Side-chain swaps in a nanobody against a Flavobacteriales restriction endonuclease

The target is a restriction endonuclease from Flavobacteriales, possibly a single domain of it: MIQTIENPETVKELLESIVTHLENRGYENIKADHPDYETPTKFIQQNDESELIPDVTARRNGSKYYFEIAQKTDKKDELVSKWKLLATMAHIKNSQFKVFVPHGSMQFTRRILKQNNIDAGVVSI

The starting binder is a nanobody, numbered sequentially along its chain rather than by an antibody scheme: QVQLQESGGGLVQPGGSLRLSCAASGRFKHKGFKSWFRQAPGKEREFVAVAPTEELHFFYADSVQGRFTVSRDDAKNTVYLQMNSLKPEDTAVYYCAIIISVIMEWNSEYWGQGTQVTVSA

Folding the sequences together gives this model.
């Protein structure tokens, strides 16, 4: 059922497109999990020391926003934990958590958000 | 609807340890993301650690990796922060918080009064 990892170049291109989109909308200090950008501030999962890196972060009007590319995955528990954390952090920062949804991933994304009560904006790409 | 009481702060030398506790009471004491934040003078309040209720995964900030551990006791509605290898840059007021997202359109946050942690030679 699940396309767990798409072509890495496709993800890289999506990240570049998102950064451009945010620059055009007045976001500053944009960081992305992409080799040509500064890496977003990461979170550490305590039980195994694995790194949780937001796909993109940016600041606007002094508030820090968190952004993710929605990709289908079998590791739904890990995705849900990540998105709940990011939505919570955005709430604390008086900002938003937003999910950019590529072609073919909208139903998966909406299901995850609804079933887990995750407060996120949704942007089609 | 939630009361939070932090304890365990104090003055400690670099390399020392402290254990913070935060007891929750009231209507939503069983719920939410039980979290630790800190605020140093002149800086924004920053995330330290979270022990989400009903979740298996706890998280902490990159800046405290390997030094801090978060845990919770659900029977006592208490979250803990074990702070080891303390550095002067850890000096801050530490706040306990519960962040509840019960419904996508409704979010509540509750904050304790804070406890001072001072790390100095």
């Amino acid at each position: 059922m699940i396309q767990t990892i798409e072509n890495p170049e496709t993800v890289k291109e999506l990240l570049e497109s998102i950064v451009t989109h945010l620059e055009n909308r007045g976001y500053e200090n944009i960081k992305a999990d992409h080799p040509d950008y500064e890496t977003p501030t990461k979170f550490i999962q305590q039980n195994d020391e694995s790194e949780l890196i937001p796909d993109v972060t940016a600041r606007r009007n002094g508030s820090k926003y968190y952004f993710e590319i929605a990709q289908k995955t079998d590791k739904k528990d890990e995705l849900v934990s990540k998105w709940k954390l990011l939505a919570t952090m955005a709430h604390i920062k008086n900002s938003q958590f937003k999910v950019f949804v590529p072609h073919g991933s909208m139903q998966f994304t909406r299901r995850i958000l609804k079933q887990n009560n995750i407060d996120a904006g949704v942007v089609s790409i | 609807q939630v009361q939070l009481q932090e304890s365990g702060g104090g003055l400690v030398q670099p390399g020392g340890s402290l254990r913070l506790s935060c007891a929750a009471s009231g209507r939503f004491k069983h719920k939410g993301f039980k979290s630790w934040f800190r605020q140093a003078p002149g800086k924004e309040r920053e995330f330290v650690a979270v022990a989400p209720t009903e979740e298996l995964h706890f998280f902490y900030a990159d800046s405290v990796q390997g030094r801090f551990t978060v845990s919770r006791d659900d029977a006592k509605n208490t979250v803990y922060l074990q702070m080891n290898s303390l550095k002067p840059e850890d000096t801050a007021v530490y706040y306990c918080a519960i962040i509840i997202s019960v419904i996508m359109e409704w979010n509540s946050e509750y904050w304790g009064q804070g406890t001072q942690v001072t790390v100095s030679a």

Nothing here is measured in a laboratory; structures and outcomes alike are computed predictions.

1. The binder's F33, in CDR1, rests against K84 and T88 of a target helix, while S101, in CDR3, grazes the target's loop residue N117. If F33S and S101R are introduced, predicted binding weakens, so the starting design remains the incumbent. S33 holds no steady contact, and R101 only brushes the target's A87, T88 and N117 to D119. The long, charged arginine may fit poorly here, though the lost ring could also contribute.

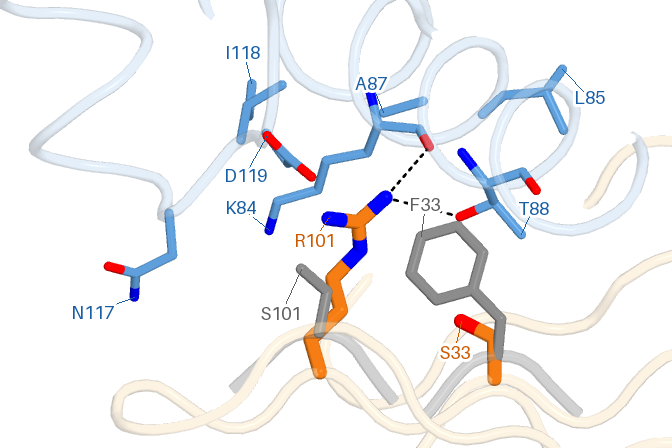
S101R and F33S near target K84, T88 and N117 to D119, with old side chains gray, new ones orange and target residues blue. Dashes in these pictures mark polar contacts in a single prediction; a bond that most other predictions lack is treated as absent in the text.

2. K31D changes a CDR1 residue with no steady contact, and I99L a CDR3 residue lying against the target's T88 and I92. The likely result is a large loss in affinity, and neither swap is kept. D31 remains out of contact and L99 keeps the same partners, so the contacts offer no explanation. Charge reversal or altered branching might disturb the loops.

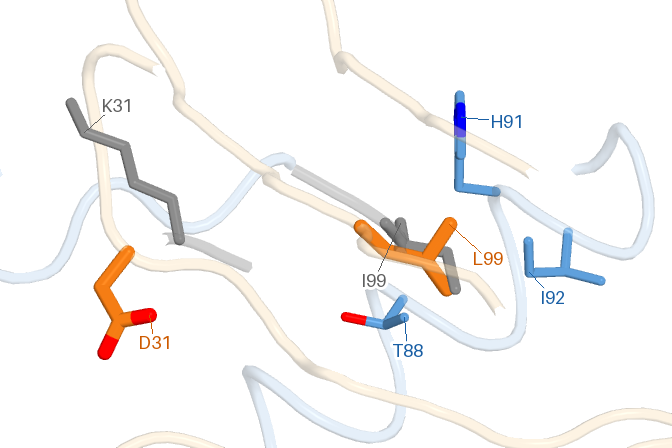
I99L and K31D, with target T88, H91 and I92.

3. Consider H57S with E109P. In CDR2, H57 hydrogen-bonds to Q45 on a target strand and leans on S81; in CDR3, E109 skims the target's H91 and I92. The pair hurts predicted binding and is dropped. Serine keeps the hydrogen bond but loses S81, which the binder's L56 now meets, while P109 settles against I92 and F59 reaches the target's F43. Losing the histidine ring may outweigh these gains.

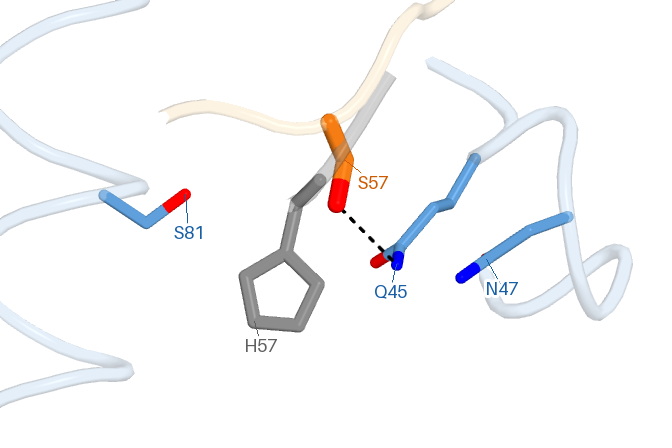
H57S beside target Q45, N47 and S81.

4. Both E55Y and F59L lie in CDR2, where E55 forms a salt bridge with the target's K84 and F59 contacts its Q45, L52 and L85. With these swaps, binding is expected to weaken greatly, and the incumbent stands. No reliable complex emerges. Tyrosine cannot form the salt bridge, and leucine may underfill the space between the target's strands and helix.

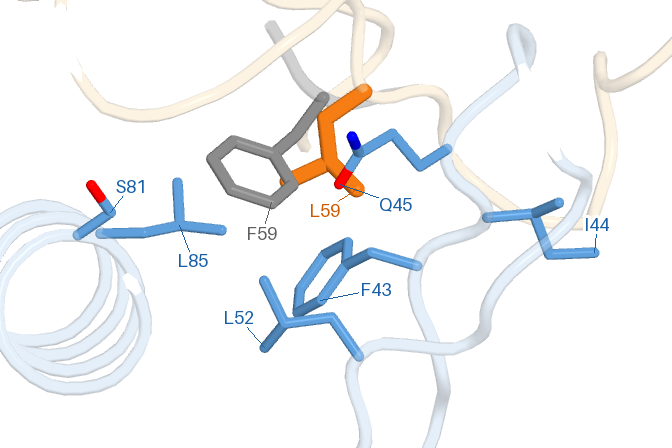
F59L among target F43, I44, Q45, L52 and L85.

5. F33Y adds a hydroxyl to the ring on the target's K84 and T88, and V102I enlarges a CDR3 residue at the fringe of its N117. There is probably no real difference in predicted affinity, and the incumbent stays. Y33 keeps both partners, suggesting room for the hydroxyl, while I102 has no lasting contact.

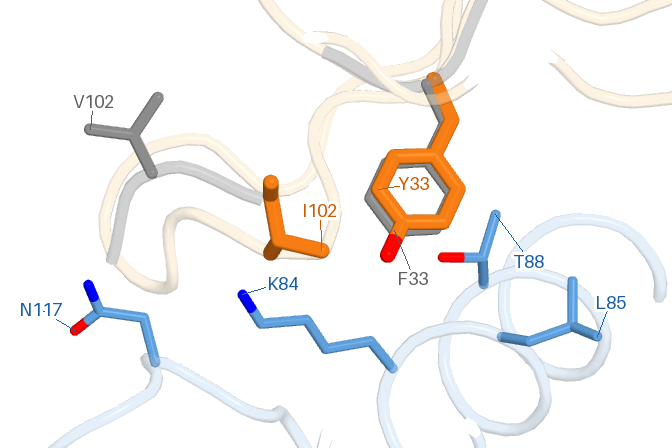
F33Y and V102I, with target K84, T88 and N117.

6. Next come F58H and E109Y. F58, in CDR2, lies against the target's Q46 and shares a backbone hydrogen bond with it; E109 is marginal to the target's H91 and I92. Predicted binding suffers badly, and both are discarded. With no dependable pose, the cause is uncertain: polar histidine may support the backbone pairing less well, or tyrosine may crowd the helix.

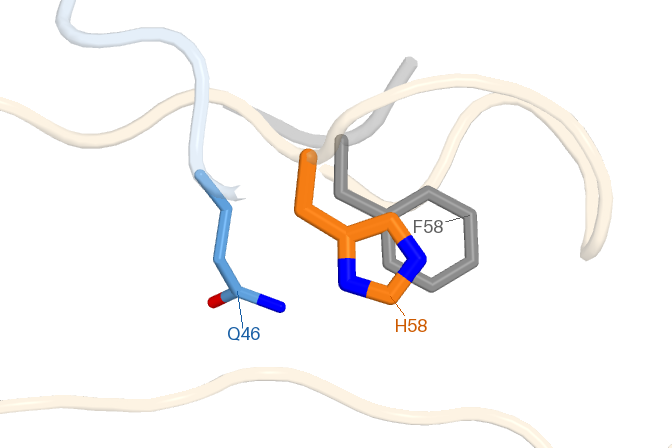
F58H beside target Q46, laid onto the earlier design's pose.

7. F59L again shrinks the residue on the target's Q45, L52 and L85, now alongside I99V, which shortens the one on its T88 and I92. If both are made, modelled binding falls sharply, leaving the incumbent in place. The binder again finds no convincing placement. Since step 4 shares F59L, suspicion falls on the missing aromatic ring.

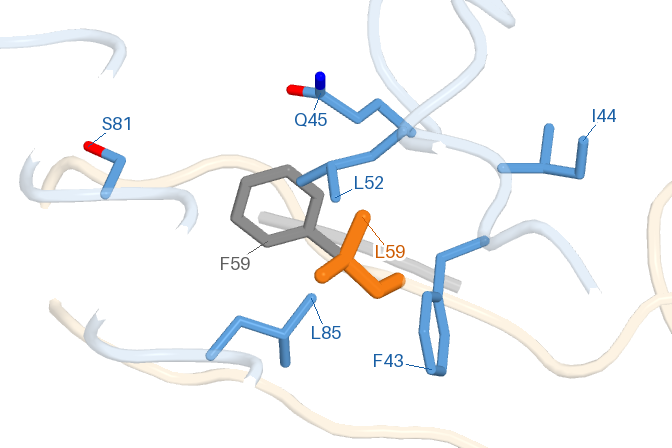
F59L with target F43, Q45, L52, S81 and L85.

8. M104N and N107Q both alter CDR3. M104 has no steady partner, whereas N107 touches the target's H91 and hydrogen-bonds to its D119. The forecast is essentially unchanged affinity, so neither is adopted. N104 stays free, and the longer Q107 hydrogen-bonds to H91 instead, apparently an even exchange.

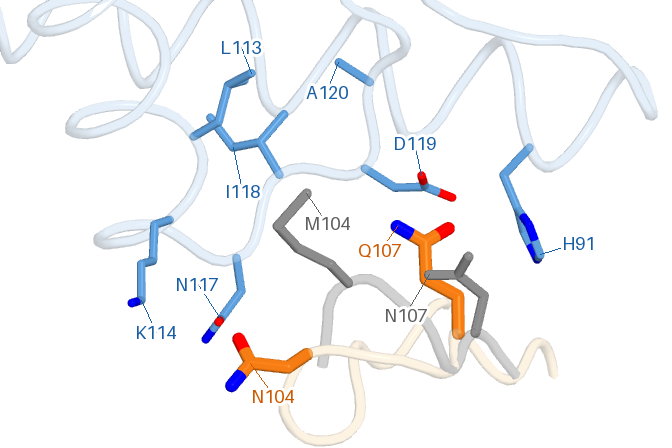
N107Q and M104N, with target H91, K114, N117 and D119.

9. Take S101E and N107F, which replace the serine near the target's N117 and the asparagine on its H91 and D119. They leave predicted binding about where it is, and the incumbent holds. E101 lies against N117 and F107 against H91 and D119, but the hydrogen bond disappears, as does the salt bridge from binder E55 to target K84. Added packing may offset these polar losses.

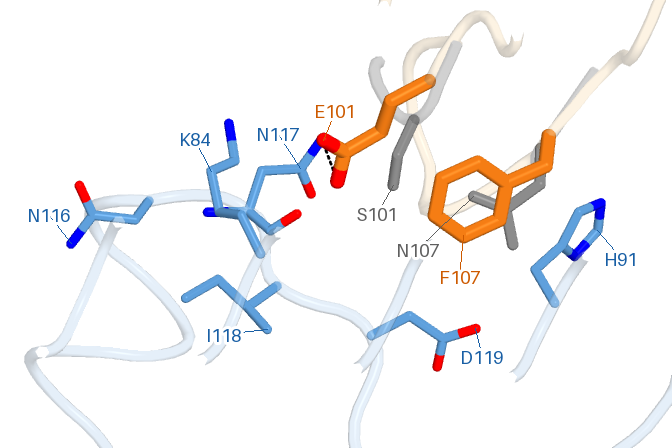
S101E and N107F, with target K84, H91, N117 and D119.

10. F33Y returns at the target's K84 and T88, paired with F59P at its Q45, L52 and L85. When these enter the binder, expected binding drops steeply, and the pair is rejected. No trustworthy pose results. Because step 5 tolerates F33Y, proline is the likelier cause: it removes the aromatic ring and constrains the backbone between F58 and Y60, both hydrogen-bonded to the target's main chain.

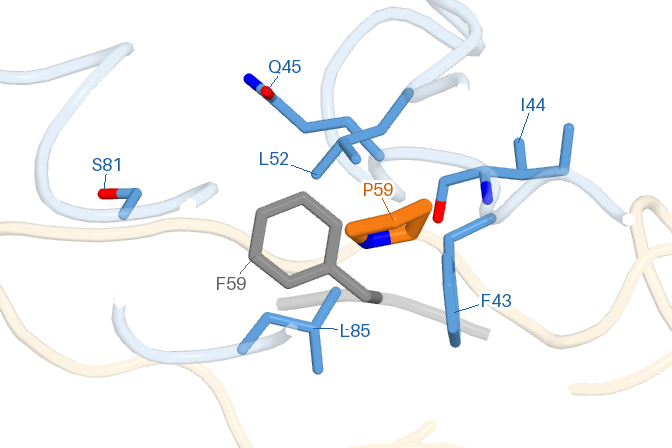
F59P near target Q45, L52 and L85, laid onto the earlier design's pose.

11. In CDR3, I103E replaces a residue without steady contact, and E109P the glutamate skimming the target's H91 and I92. The prediction is a gain in affinity, and this variant becomes the incumbent. P109 sits against both helix residues, and E103 just reaches N117. The binder's F59 adds the target's F43 and I44, although the E55 salt bridge lapses. Proline may stiffen the loop and suit nonpolar I92, while glutamate suits an exposed site. Neither swap is isolated, and E109P also occurs in the weaker variant of step 3.

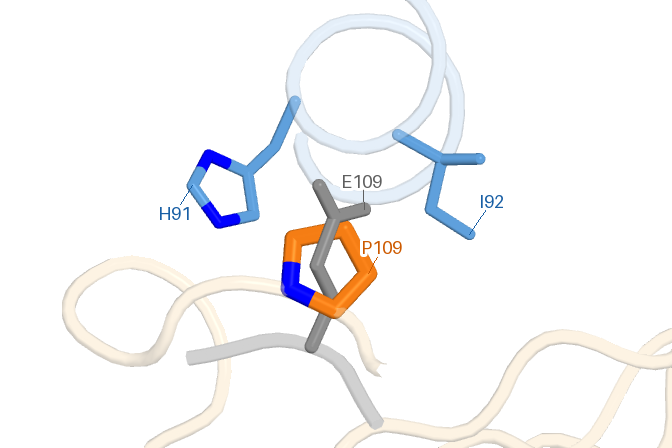
E109P beside target H91 and I92.

12. Turn to V50F and F58S in CDR2, where V50 scarcely meets the target's L85 and F58 pairs with its Q46. They are predicted to harm binding severely and are not retained. F50 contacts L85, T88 and M89, S58 keeps the backbone bond, and CDR3 gains contacts with N117 and K114. However, the binder's F33 leaves T88, and F59 and Y60 stop packing against I44. The added bulk may wedge the surfaces apart, though losing the F58 ring could also matter.

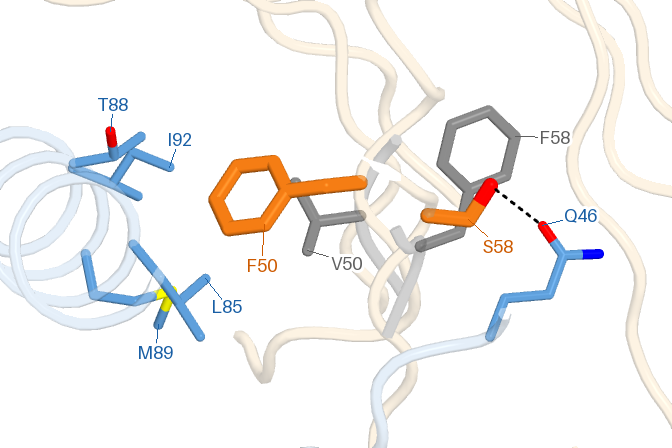
F58S and V50F, with target Q46, L85, T88 and M89.

13. In the incumbent, F33 rests on the target's T88 and N107 makes a backbone hydrogen bond with its H91. If F33S and N107L are introduced, binding should stay about the same by prediction, and the incumbent is unchanged. S33 only grazes T88, and L107 keeps the bond, which needs no particular side chain. The E55 salt bridge returns and H57 bonds to the target's N47, while F59 loses F43. The F33 ring thus seems dispensable in this setting.

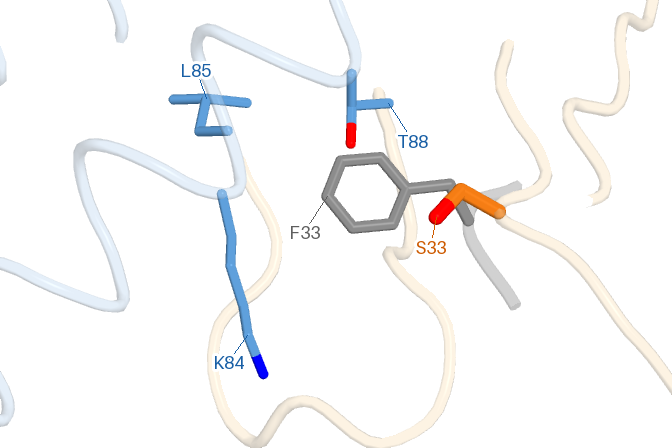
F33S near target K84, L85 and T88.

14. F59I alters the residue now touching the target's F43, I44, Q45, L52 and L85, and P109H the proline on its H91 and I92. The probable outcome is a large loss of affinity, so both are set aside. No credible complex forms. Isoleucine is hydrophobic but presumably lacks the ring's reach, and removing proline may add to the cost.

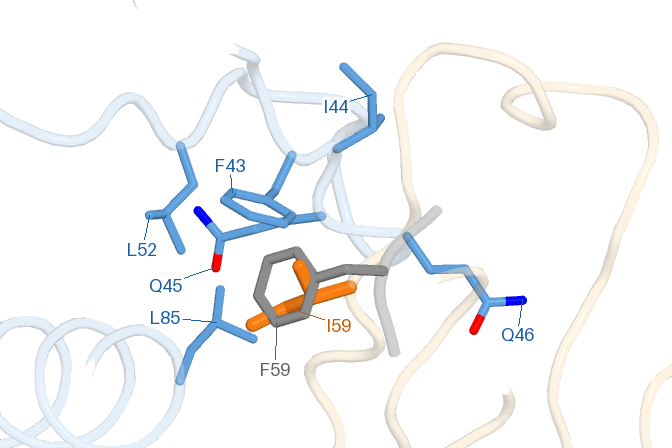
F59I among target F43, I44, Q45, L52 and L85.

15. Now consider L56E, at a CDR2 residue barely reaching the target's S81, with F59S at the same strand and helix site. Computed binding is far weaker, and the incumbent survives. The pose is again unresolved. Serine would leave a largely hydrophobic hollow unfilled, consistent with the other replacements of F59; the glutamate's share is unknown.

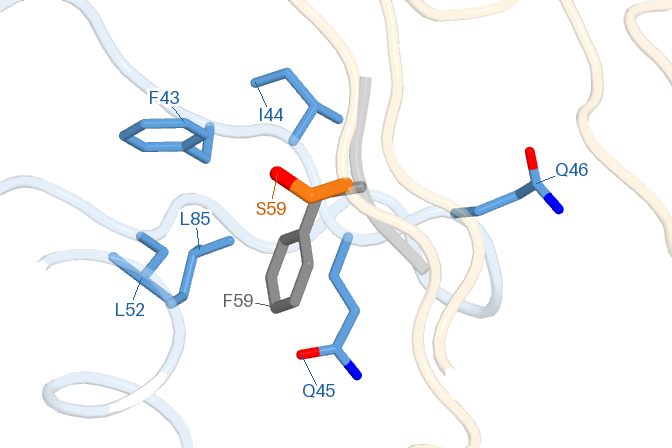
F59S near target F43, Q45, L52 and L85, laid onto the earlier design's pose.

16. S35F enlarges a CDR1 residue just short of the target's I92, and E105S trims a CDR3 residue grazing its N117. With both present, binding is predicted to weaken greatly, and neither carries forward. F35 meets L85, T88 and I92, and S105 loses contact. The E55 salt bridge returns and L56 reaches L85, but the binder's F33, F59 and V70 lose T88, I44 and Q46 respectively. As in step 12, a new ring against the helix may displace the binder.

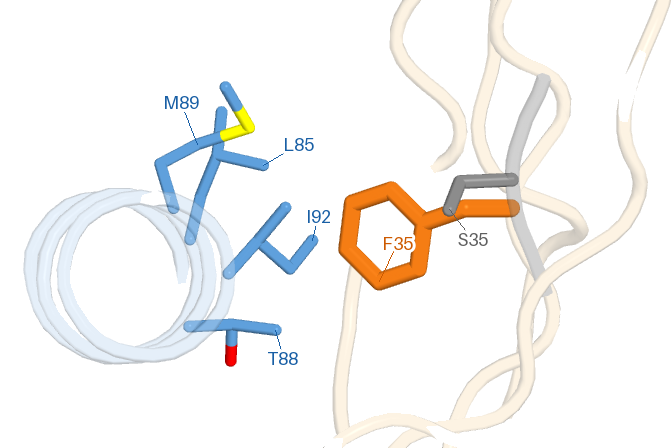
S35F with target L85, T88, M89 and I92.

17. I99V shortens the residue on the target's I92, while N107L replaces the one whose backbone bonds to its H91. The calculation points to a gain in affinity, making this the new incumbent. V99 contacts T88, H91 and I92, and L107 keeps the backbone bond. The binder's S101 now hydrogen-bonds to the target's N117, and W106 reaches A87. Smaller valine may let CDR3 settle closer. N107L brings no net gain in step 13, but its pairing there with F33S leaves the credit uncertain.

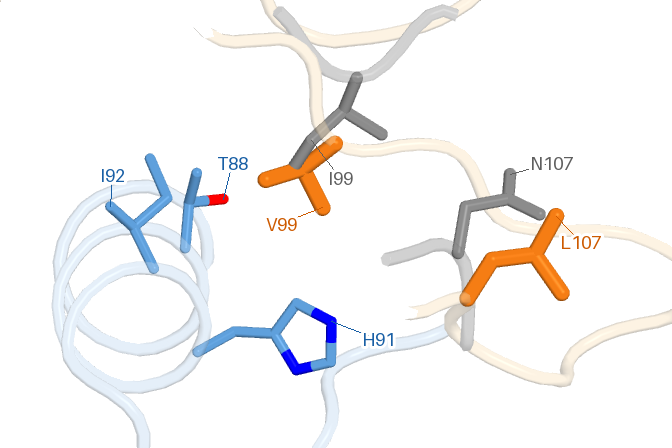
I99V and N107L, with target T88, H91 and I92.

18. Take V99L, at the target's T88, H91 and I92, together with S101R, at the serine bonded to its N117. They hurt predicted binding and are not kept. L99 retains its partners and R101 bonds to the N117 backbone, but the binder's F33, D62 and W106 lose K84, K42 and A87 respectively. Larger side chains may push CDR3 outward. Leucine at 99 and arginine at 101 each appear in an earlier weaker variant, so either could be responsible.

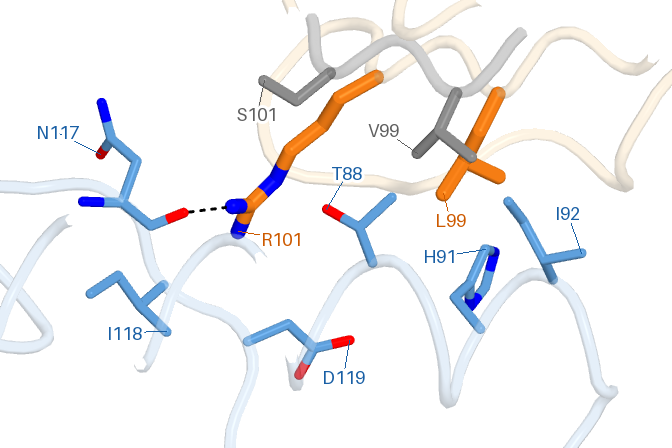
V99L and S101R, with target T88, H91, I92 and N117 to D119.

The best design comes from step 17 and carries I99V, I103E, N107L and E109P. It is predicted to bind far better than the start, with a confidently modelled interface.

Its sequence is: QVQLQESGGGLVQPGGSLRLSCAASGRFKHKGFKSWFRQAPGKEREFVAVAPTEELHFFYADSVQGRFTVSRDDAKNTVYLQMNSLKPEDTAVYYCAIVISVEMEWLSPYWGQGTQVTVSA

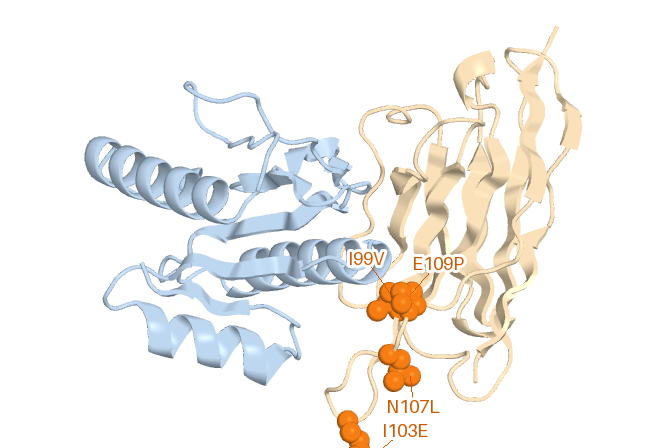
The final complex, with the target pale blue, the binder pale orange and side chains differing from the start as orange spheres.

The predictions favor a binder that grips both the target's strand region and its neighboring helix. On the strand side, the binder's F58 and Y60 pair with the backbones of Q46 and I44, supported by hydrogen bonds from Y60 and Q65 to E49 and a salt bridge from E44 to R59. Phenylalanine is favored at 58 and especially at 59, which spans the target's F43 to Q45, L52 and L85. Every variant replacing either ring fares far worse in prediction, although each carries a second swap.

Along the helix, the predictions favor compact nonpolar residues, V99 and P109, against the target's H91 and I92, with the binder's F37, F47 and W111 covering I92 and M89. A small hydrogen-bonding S101 suits the target's N117, and W106 spans helix and loop. Positions 33 and 107 appear permissive, and the E55 salt bridge seems optional. The changes to avoid are loss of the rings at 58 and 59 and, more tentatively, new rings at 35 or 50, serine at 57, leucine at 99 and arginine at 101.